Researcher: How can a binder grip a site where acidic side chains lie beside exposed hydrophobic ones? The target is a bacterial DUF6129 domain-containing protein.

Target sequence: MTDMAISLEQVENLTGMLVALPSGENPVPAVRAGFPELSVSRCSADDMRDEAPFRCVGDYDVFLVDTSSHCWRIIDEPAVATGVILAARS

Starting binder: PFKELKRLLEEDEEAYENAMYKFFEENKDKLMNMSDEERKAFFAEKFRSAGVTDEEIRRLLKRMSFFADVKVMHFLIEQMTRKALNIAIRRQ

Here is the predicted structure of the unmutated complex.
């Protein structure tokens, strides 16, 4: 019994959505619609400049986060991720 | 107050995290209603009181952005505060 927040396949699907999105369009509504159980957040890539992203695709650095506590943690394993941060490169 | 957060970060990371959460919950409405310059001044004073120099403070706050999502704001503020306090800790 696995209570996975997301799978690697789901991460690939999410990144595919980001690549397909027109430049400048806010990805959050589309990603939330496709992954309703996932916490989806957006910020500037400058705010995340000291952190290593899980993927870099299109205009975004993608960070996986564990949101199970009030102090979020950036993680590198999809199976424990309950959220993603989409950090826009400008 | 940020001197105490510095002590907690050194000695009891869970207590630090709980205190930062409480700090954010108590101040989030005020922080959301500040201008960018007001937020920078607010955190500059707090970091200075914990022993962070003005140059380090300017570097940390240079690109502080306006937040639309309150949970991302909490995360970024906690990360920024952790960086600032660790600078002061390393100087000790």
């Amino acid at each position: 019994m696995t209570d996975m927040a997301i799978s690697l396949e789901q991460v690939e699907n999410l990144t595919g959505m980001l690549v397909a999105l027109p430049s400048g369009e806010n990805p959050v509504p589309a990603v939330r619609a496709g992954f309703p159980e996932l916490s989806v957040s957006r910020c500037s890539a400058d705010d995340m400049r000291d952190e290593a992203p899980f993927r870099c695709v299109g205009d975004y650095d993608v960070f996986l986060v564990d949101t199970s506590s009030h102090c979020w943690r950036i993680i590198d394993e999809p199976a424990v991720a309950t959220g993603v941060i989409l950090a826009a490169r400008s | 107050p940020f001197k105490e957060l510095k002590r907690l970060l050194e000695e009891d990371e869970e207590a630090y995290e709980n205190a930062m959460y409480k700090f954010f919950e108590e101040n989030k409405d005020k922080l959301m209603n500040m201008s960018d310059e007001e937020r920078k001044a607010f955190f500059a004073e707090k970091f200075r009181s914990a022993g962070v120099t003005d140059e380090e403070i300017r570097r940390l706050l240079k690109r502080m952005s306006f937040f639309a999502d309150v949970k991302v704001m909490h995360f970024l503020i906690e990360q920024m505060t952790r960086k600032a306090l660790n600078i002061a800790i390393r100087r000790q």

Modeller: It must bury the nonpolar surface without stranding charges. All structures and outcomes here are computed predictions, not measurements.

Researcher: The first trial gives the binder E17K, R59Y and R63W. Glu17 and Arg63 form salt bridges with target Arg73 and Asp46 respectively, while Arg59 grazes target Arg49.

Modeller: It comes out far behind the start in the prediction, with no reliable placement. Losing both salt bridges may explain that.

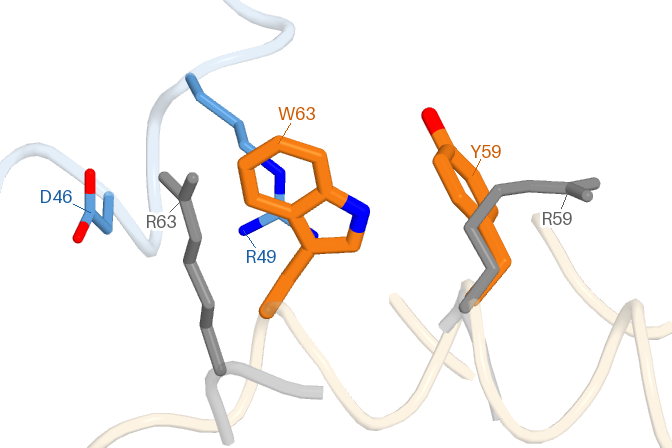
R63W and R59Y, overlaid on the earlier pose near target Asp46 and Arg49, with old side chains gray, new ones orange and target residues blue. The close-ups each come from a single predicted structure, whose polar contacts are dashed; a bond that most other predictions lack is treated as absent in the text.

Researcher: What about K71E and K83E? Lys71 rests on target Trp72, and Lys83 pairs with target Asp50.

Modeller: The predicted effect is negative, and the pose uncertain. The acidic site probably repels the added carboxylates.

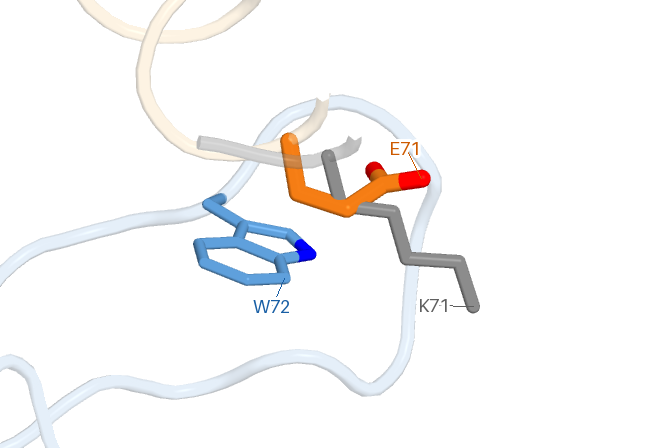
K71E beside target Trp72.

Researcher: And E17R, V72E and F75Y? Glu17 touches target Cys71 and Arg73, Val72 meets target Ser41 and Trp72, and Phe75 lies against target Met48, Trp72, Ile74 and Ile85.

Modeller: These are predicted to destabilize the complex greatly. No dependable pose emerges, but burying a charge at binder position 72 could be costly.

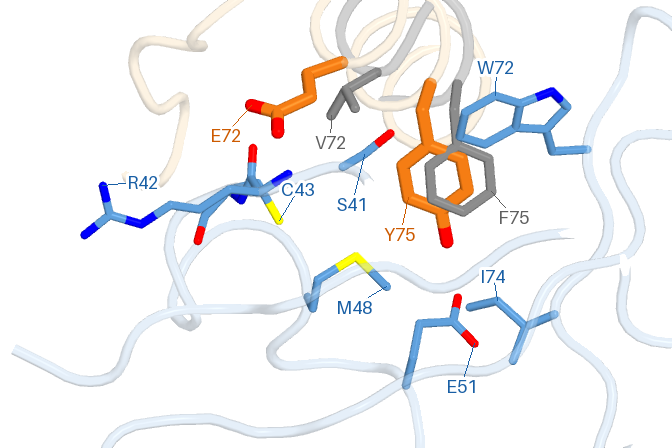
F75Y and V72E, overlaid on the earlier pose near target Ser41, Met48 and Trp72.

Researcher: Y21S and S65R? Tyr21 leans on target His70, and loop residue Ser65 brushes target Asp47.

Modeller: This variant is predicted to bind more weakly. Its placement is unclear, so contacts cannot say why.

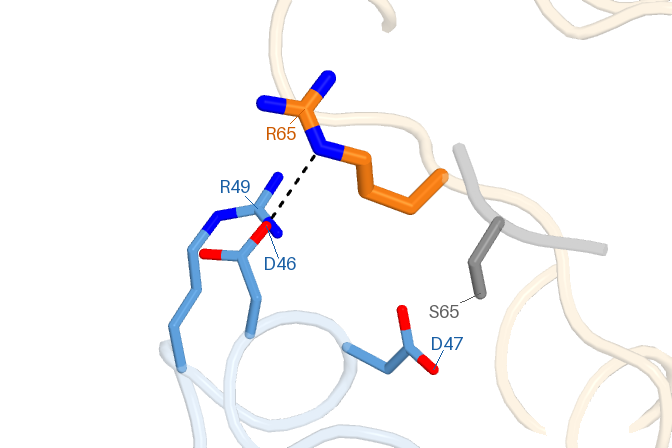
S65R near target Asp46, Asp47 and Arg49.

Researcher: F67P and F75H? Phe67, in a loop, has no steady partner, while helical Phe75 covers the target's hydrophobic patch.

Modeller: The pair comes out far ahead in the prediction and becomes the running best. Pro67 meets target Asp47, and His75 hydrogen-bonds to target Glu51 while touching Ile74. The pose shifts: binder Arg63 gains a backbone hydrogen bond to target Arg49 and a salt bridge to Asp50, binder Val72 reaches target Ile85, and binder His74 loses its bond to target His70. Proline may stiffen the loop and histidine may suit the patch's polar edge, but their effects cannot be separated.

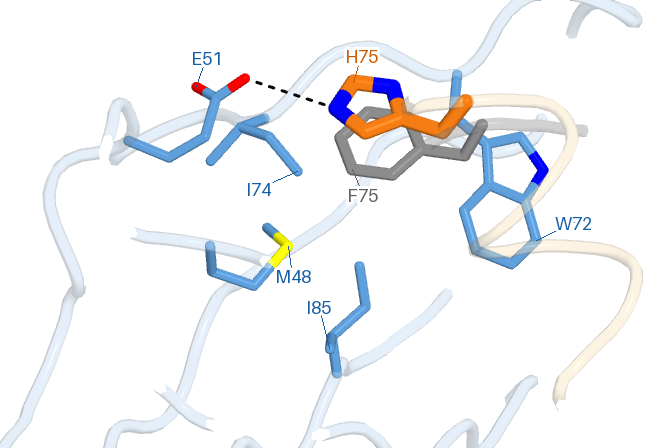
F75H among target Met48, Glu51, Trp72, Ile74 and Ile85.

Researcher: On that design, E17W and M64G? Glu17 still meets target Cys71 and Arg73, and Met64 skims target Arg49.

Modeller: The result is far inferior by the score, without a trustworthy pose. Tryptophan cannot keep the salt bridge, and glycine may loosen the loop.

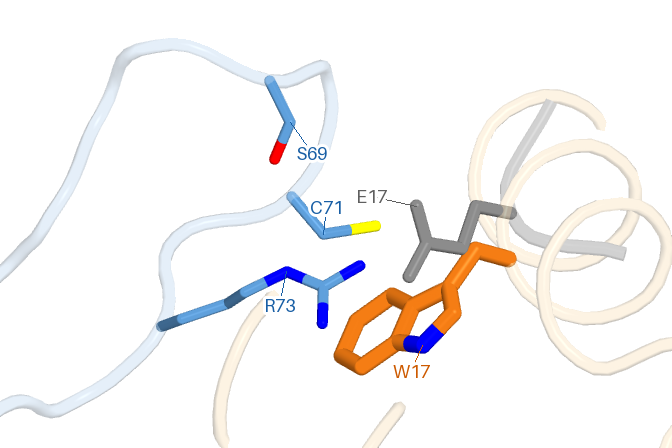
E17W near target Ser69, Cys71 and Arg73.

Researcher: H75Y and L76H? His75 contacts target Glu51 and Ile74, and Leu76 lies against target Asp47.

Modeller: The predicted effect is strongly negative. Yet Tyr75 keeps both contacts and adds target Trp72, while His76 hydrogen-bonds to target Asp47's backbone. The contacts don't explain the loss.

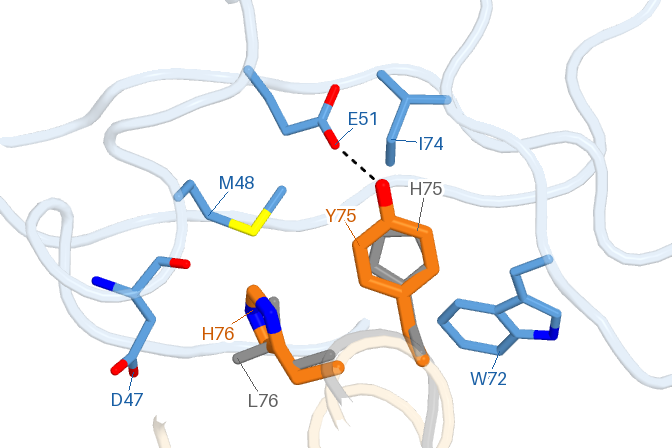
H75Y and L76H near target Asp47, Glu51, Trp72 and Ile74.

Researcher: E17M, D69L and V72Y? Glu17 pairs with target Arg73, Asp69 grazes target Ser41 and Arg42, and Val72 nestles against target Cys43 and Ile85.

Modeller: They are predicted to destabilize the complex severely, leaving its geometry uncertain. Tyrosine may be too large for valine's space.

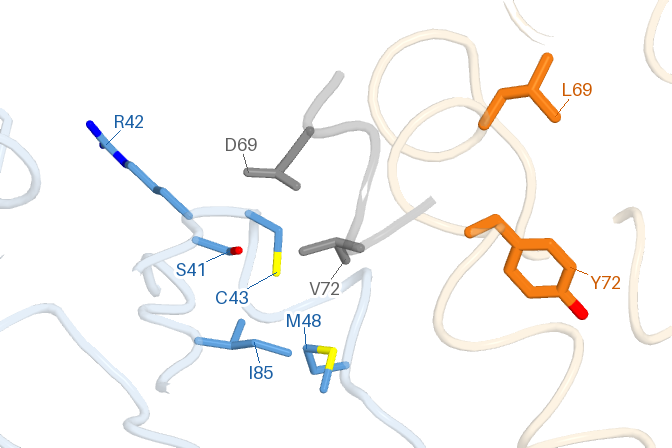
V72Y and D69L, overlaid on the earlier pose near target Ser41, Arg42, Cys43 and Ile85.

Researcher: Y21A, A41R and S65T? Tyr21 touches target His70, Ala41 has no lasting contact, and Ser65 now hydrogen-bonds to target Asp47.

Modeller: This trial is superior by the score, and all three substitutions carry forward. Ala21 and Thr65 keep those partners, and binder Arg41 finds none. Threonine's branching might steady the loop, though the contacts reveal no cause.

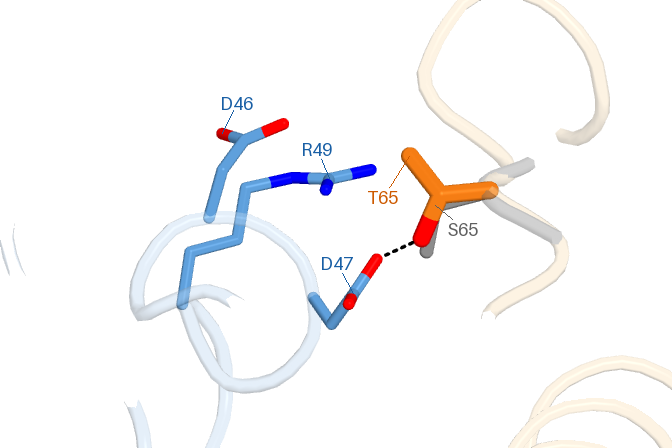
S65T near target Asp46, Asp47 and Arg49.

Researcher: E17R and R63K? Glu17 sits on target Cys71, while Arg63 lies along target Arg49 and bonds to it through its own backbone.

Modeller: That falls far behind the running best in the prediction. Lys63 keeps those contacts. Arg17 bonds to target Cys71's backbone but approaches target Arg73, and binder Glu78 loses contact with that cysteine. Repulsion between the arginines plausibly contributes.

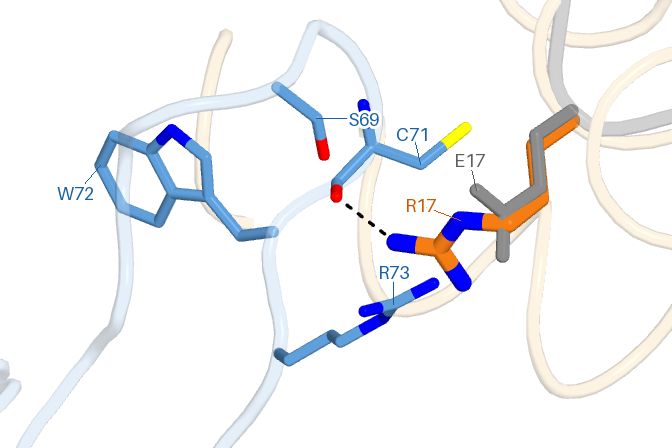
E17R near target Cys71, Trp72 and Arg73.

Researcher: R63G and H75L? Arg63 engages target Arg49, and His75 engages target Glu51 and Ile74.

Modeller: The variant is predicted to bind much more weakly, with no settled arrangement. Leucine cannot supply histidine's hydrogen bond, and glycine has no side chain to pack; either could matter.

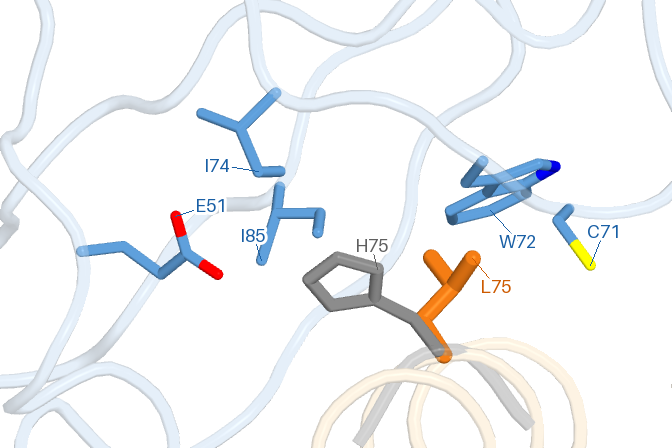
H75L, overlaid on the earlier pose near target Glu51, Trp72 and Ile74.

Researcher: T65R and Q79N? Thr65 bonds to target Asp47, and Gln79 only just reaches target Glu51.

Modeller: By the score, it is far inferior. Arg65 forms salt bridges with target Asp46 and Asp47, Asn79 bonds to target Glu51, and binder His75 to target Trp72's backbone. However, Arg65 nears positive target Arg49, binder Arg63 loses its backbone bond there, and binder Lys83 loses its bridge to target Asp50. Those costs seem to outweigh the gains.

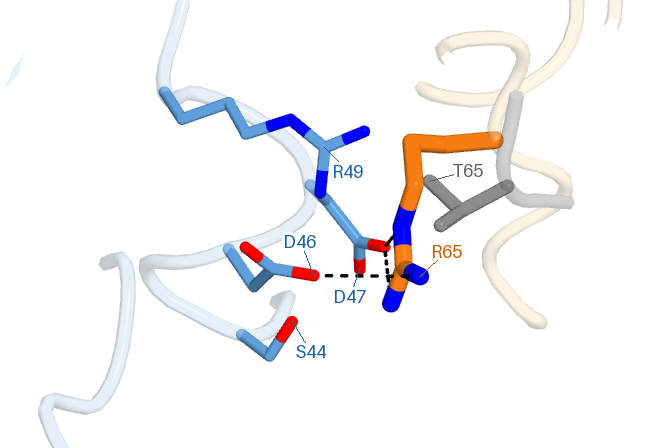
T65R near target Asp46, Asp47 and Arg49.

Researcher: T65S and P67G? Both Thr65 and Pro67 contact target Asp47.

Modeller: The predicted effect is large and negative, with the docking unresolved. Both substitutions add flexibility, which suggests that this loop benefits from stiffness.

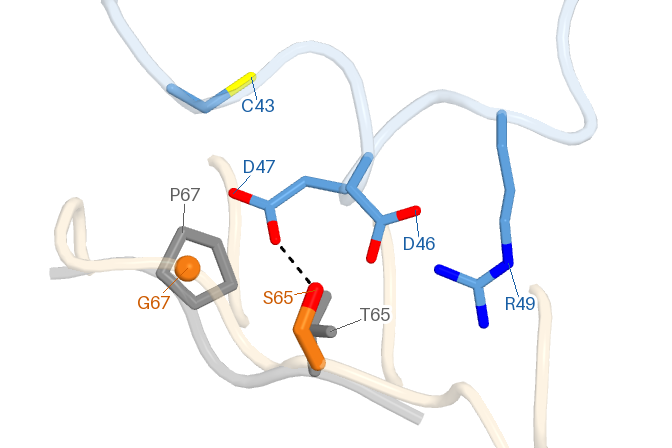
T65S and P67G near target Cys43, Asp46, Asp47 and Arg49.

Researcher: R63V and E78P? Arg63 lies along target Arg49, and Glu78 touches target Cys71.

Modeller: They come out far behind in the prediction, and no pose is convincing. Proline probably disrupts the main interface helix, though shortening Arg63 may also hurt.

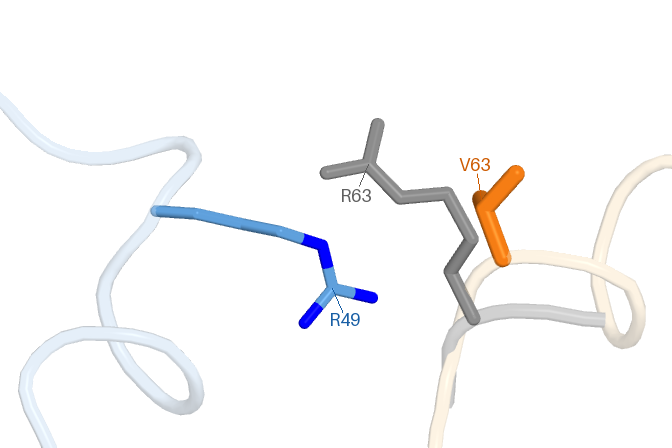
R63V, overlaid on the earlier pose beside target Arg49.

Researcher: N18E and L76K? Asn18 brushes target His70, and Leu76 rests on target Asp47.

Modeller: This design is predicted to bind more tightly and becomes the running best. Glu18 settles against target His70, while Lys76 keeps the contact with target Asp47 and hydrogen-bonds to its backbone. Lysine plausibly suits this acidic stretch, although either substitution could be responsible.

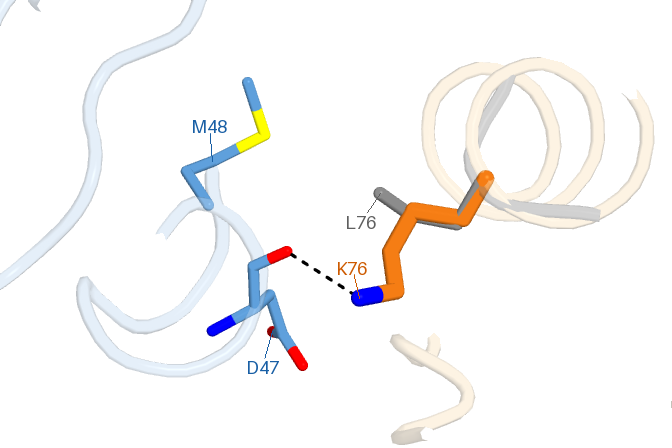
L76K near target Asp47 and Met48.

Researcher: E17L and V72F? Glu17 touches target Cys71, and Val72 sits against target Cys43 and Ile85.

Modeller: Together they are predicted to destabilize the complex greatly, with no clear binding geometry. The aromatic ring may overfill valine's space.

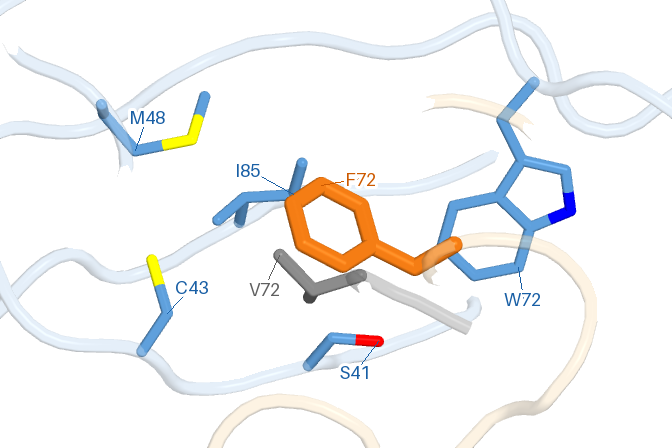
V72F near target Cys43, Met48, Trp72 and Ile85.

Researcher: Which design ranks highest overall?

Modeller: The one carrying N18E, Y21A, A41R, S65T, F67P, F75H and L76K. It comes out far ahead of the start, with a confidently predicted interface.

Its sequence: PFKELKRLLEEDEEAYEEAMAKFFEENKDKLMNMSDEERKRFFAEKFRSAGVTDEEIRRLLKRMTFPADVKVMHHKIEQMTRKALNIAIRRQ

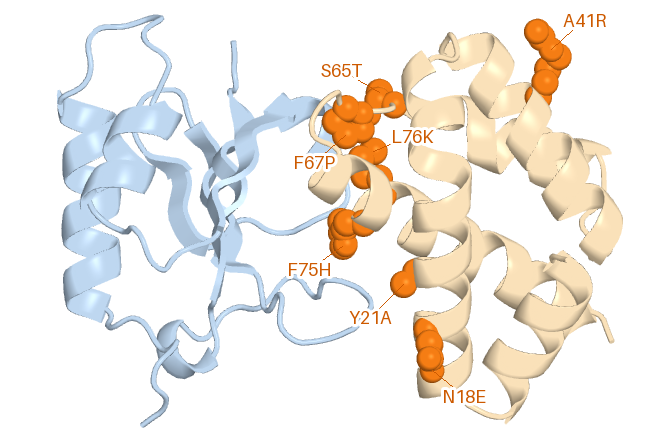
The final complex, with the target pale blue, the binder pale orange and side chains that differ from the start as orange spheres.

Researcher: So what does this target want from a binder?

Modeller: The predictions favor a helix mixing compact hydrophobic packing with hydrogen-bond donors. Binder Val72 fits against target Cys43 and Ile85, His75 spans target Glu51 and Ile74, Lys71 lies on target Trp72, and Lys76 reaches target Asp47. They also favor an apparently stiff loop, with binder Thr65 and Pro67 at target Asp47 and binder Arg63 along target Arg49. Binder Glu17 and Glu78 flank target Cys71, and binder Glu18 meets target His70.

They disfavor aromatic or acidic residues at binder position 72, tyrosine or leucine at 75, arginine at 65, glycine in the loop, proline in the interface helix, glutamates at 71 and 83, and replacing Glu17 or Arg63. Because the substitutions come in groups, each of these preferences is an inference.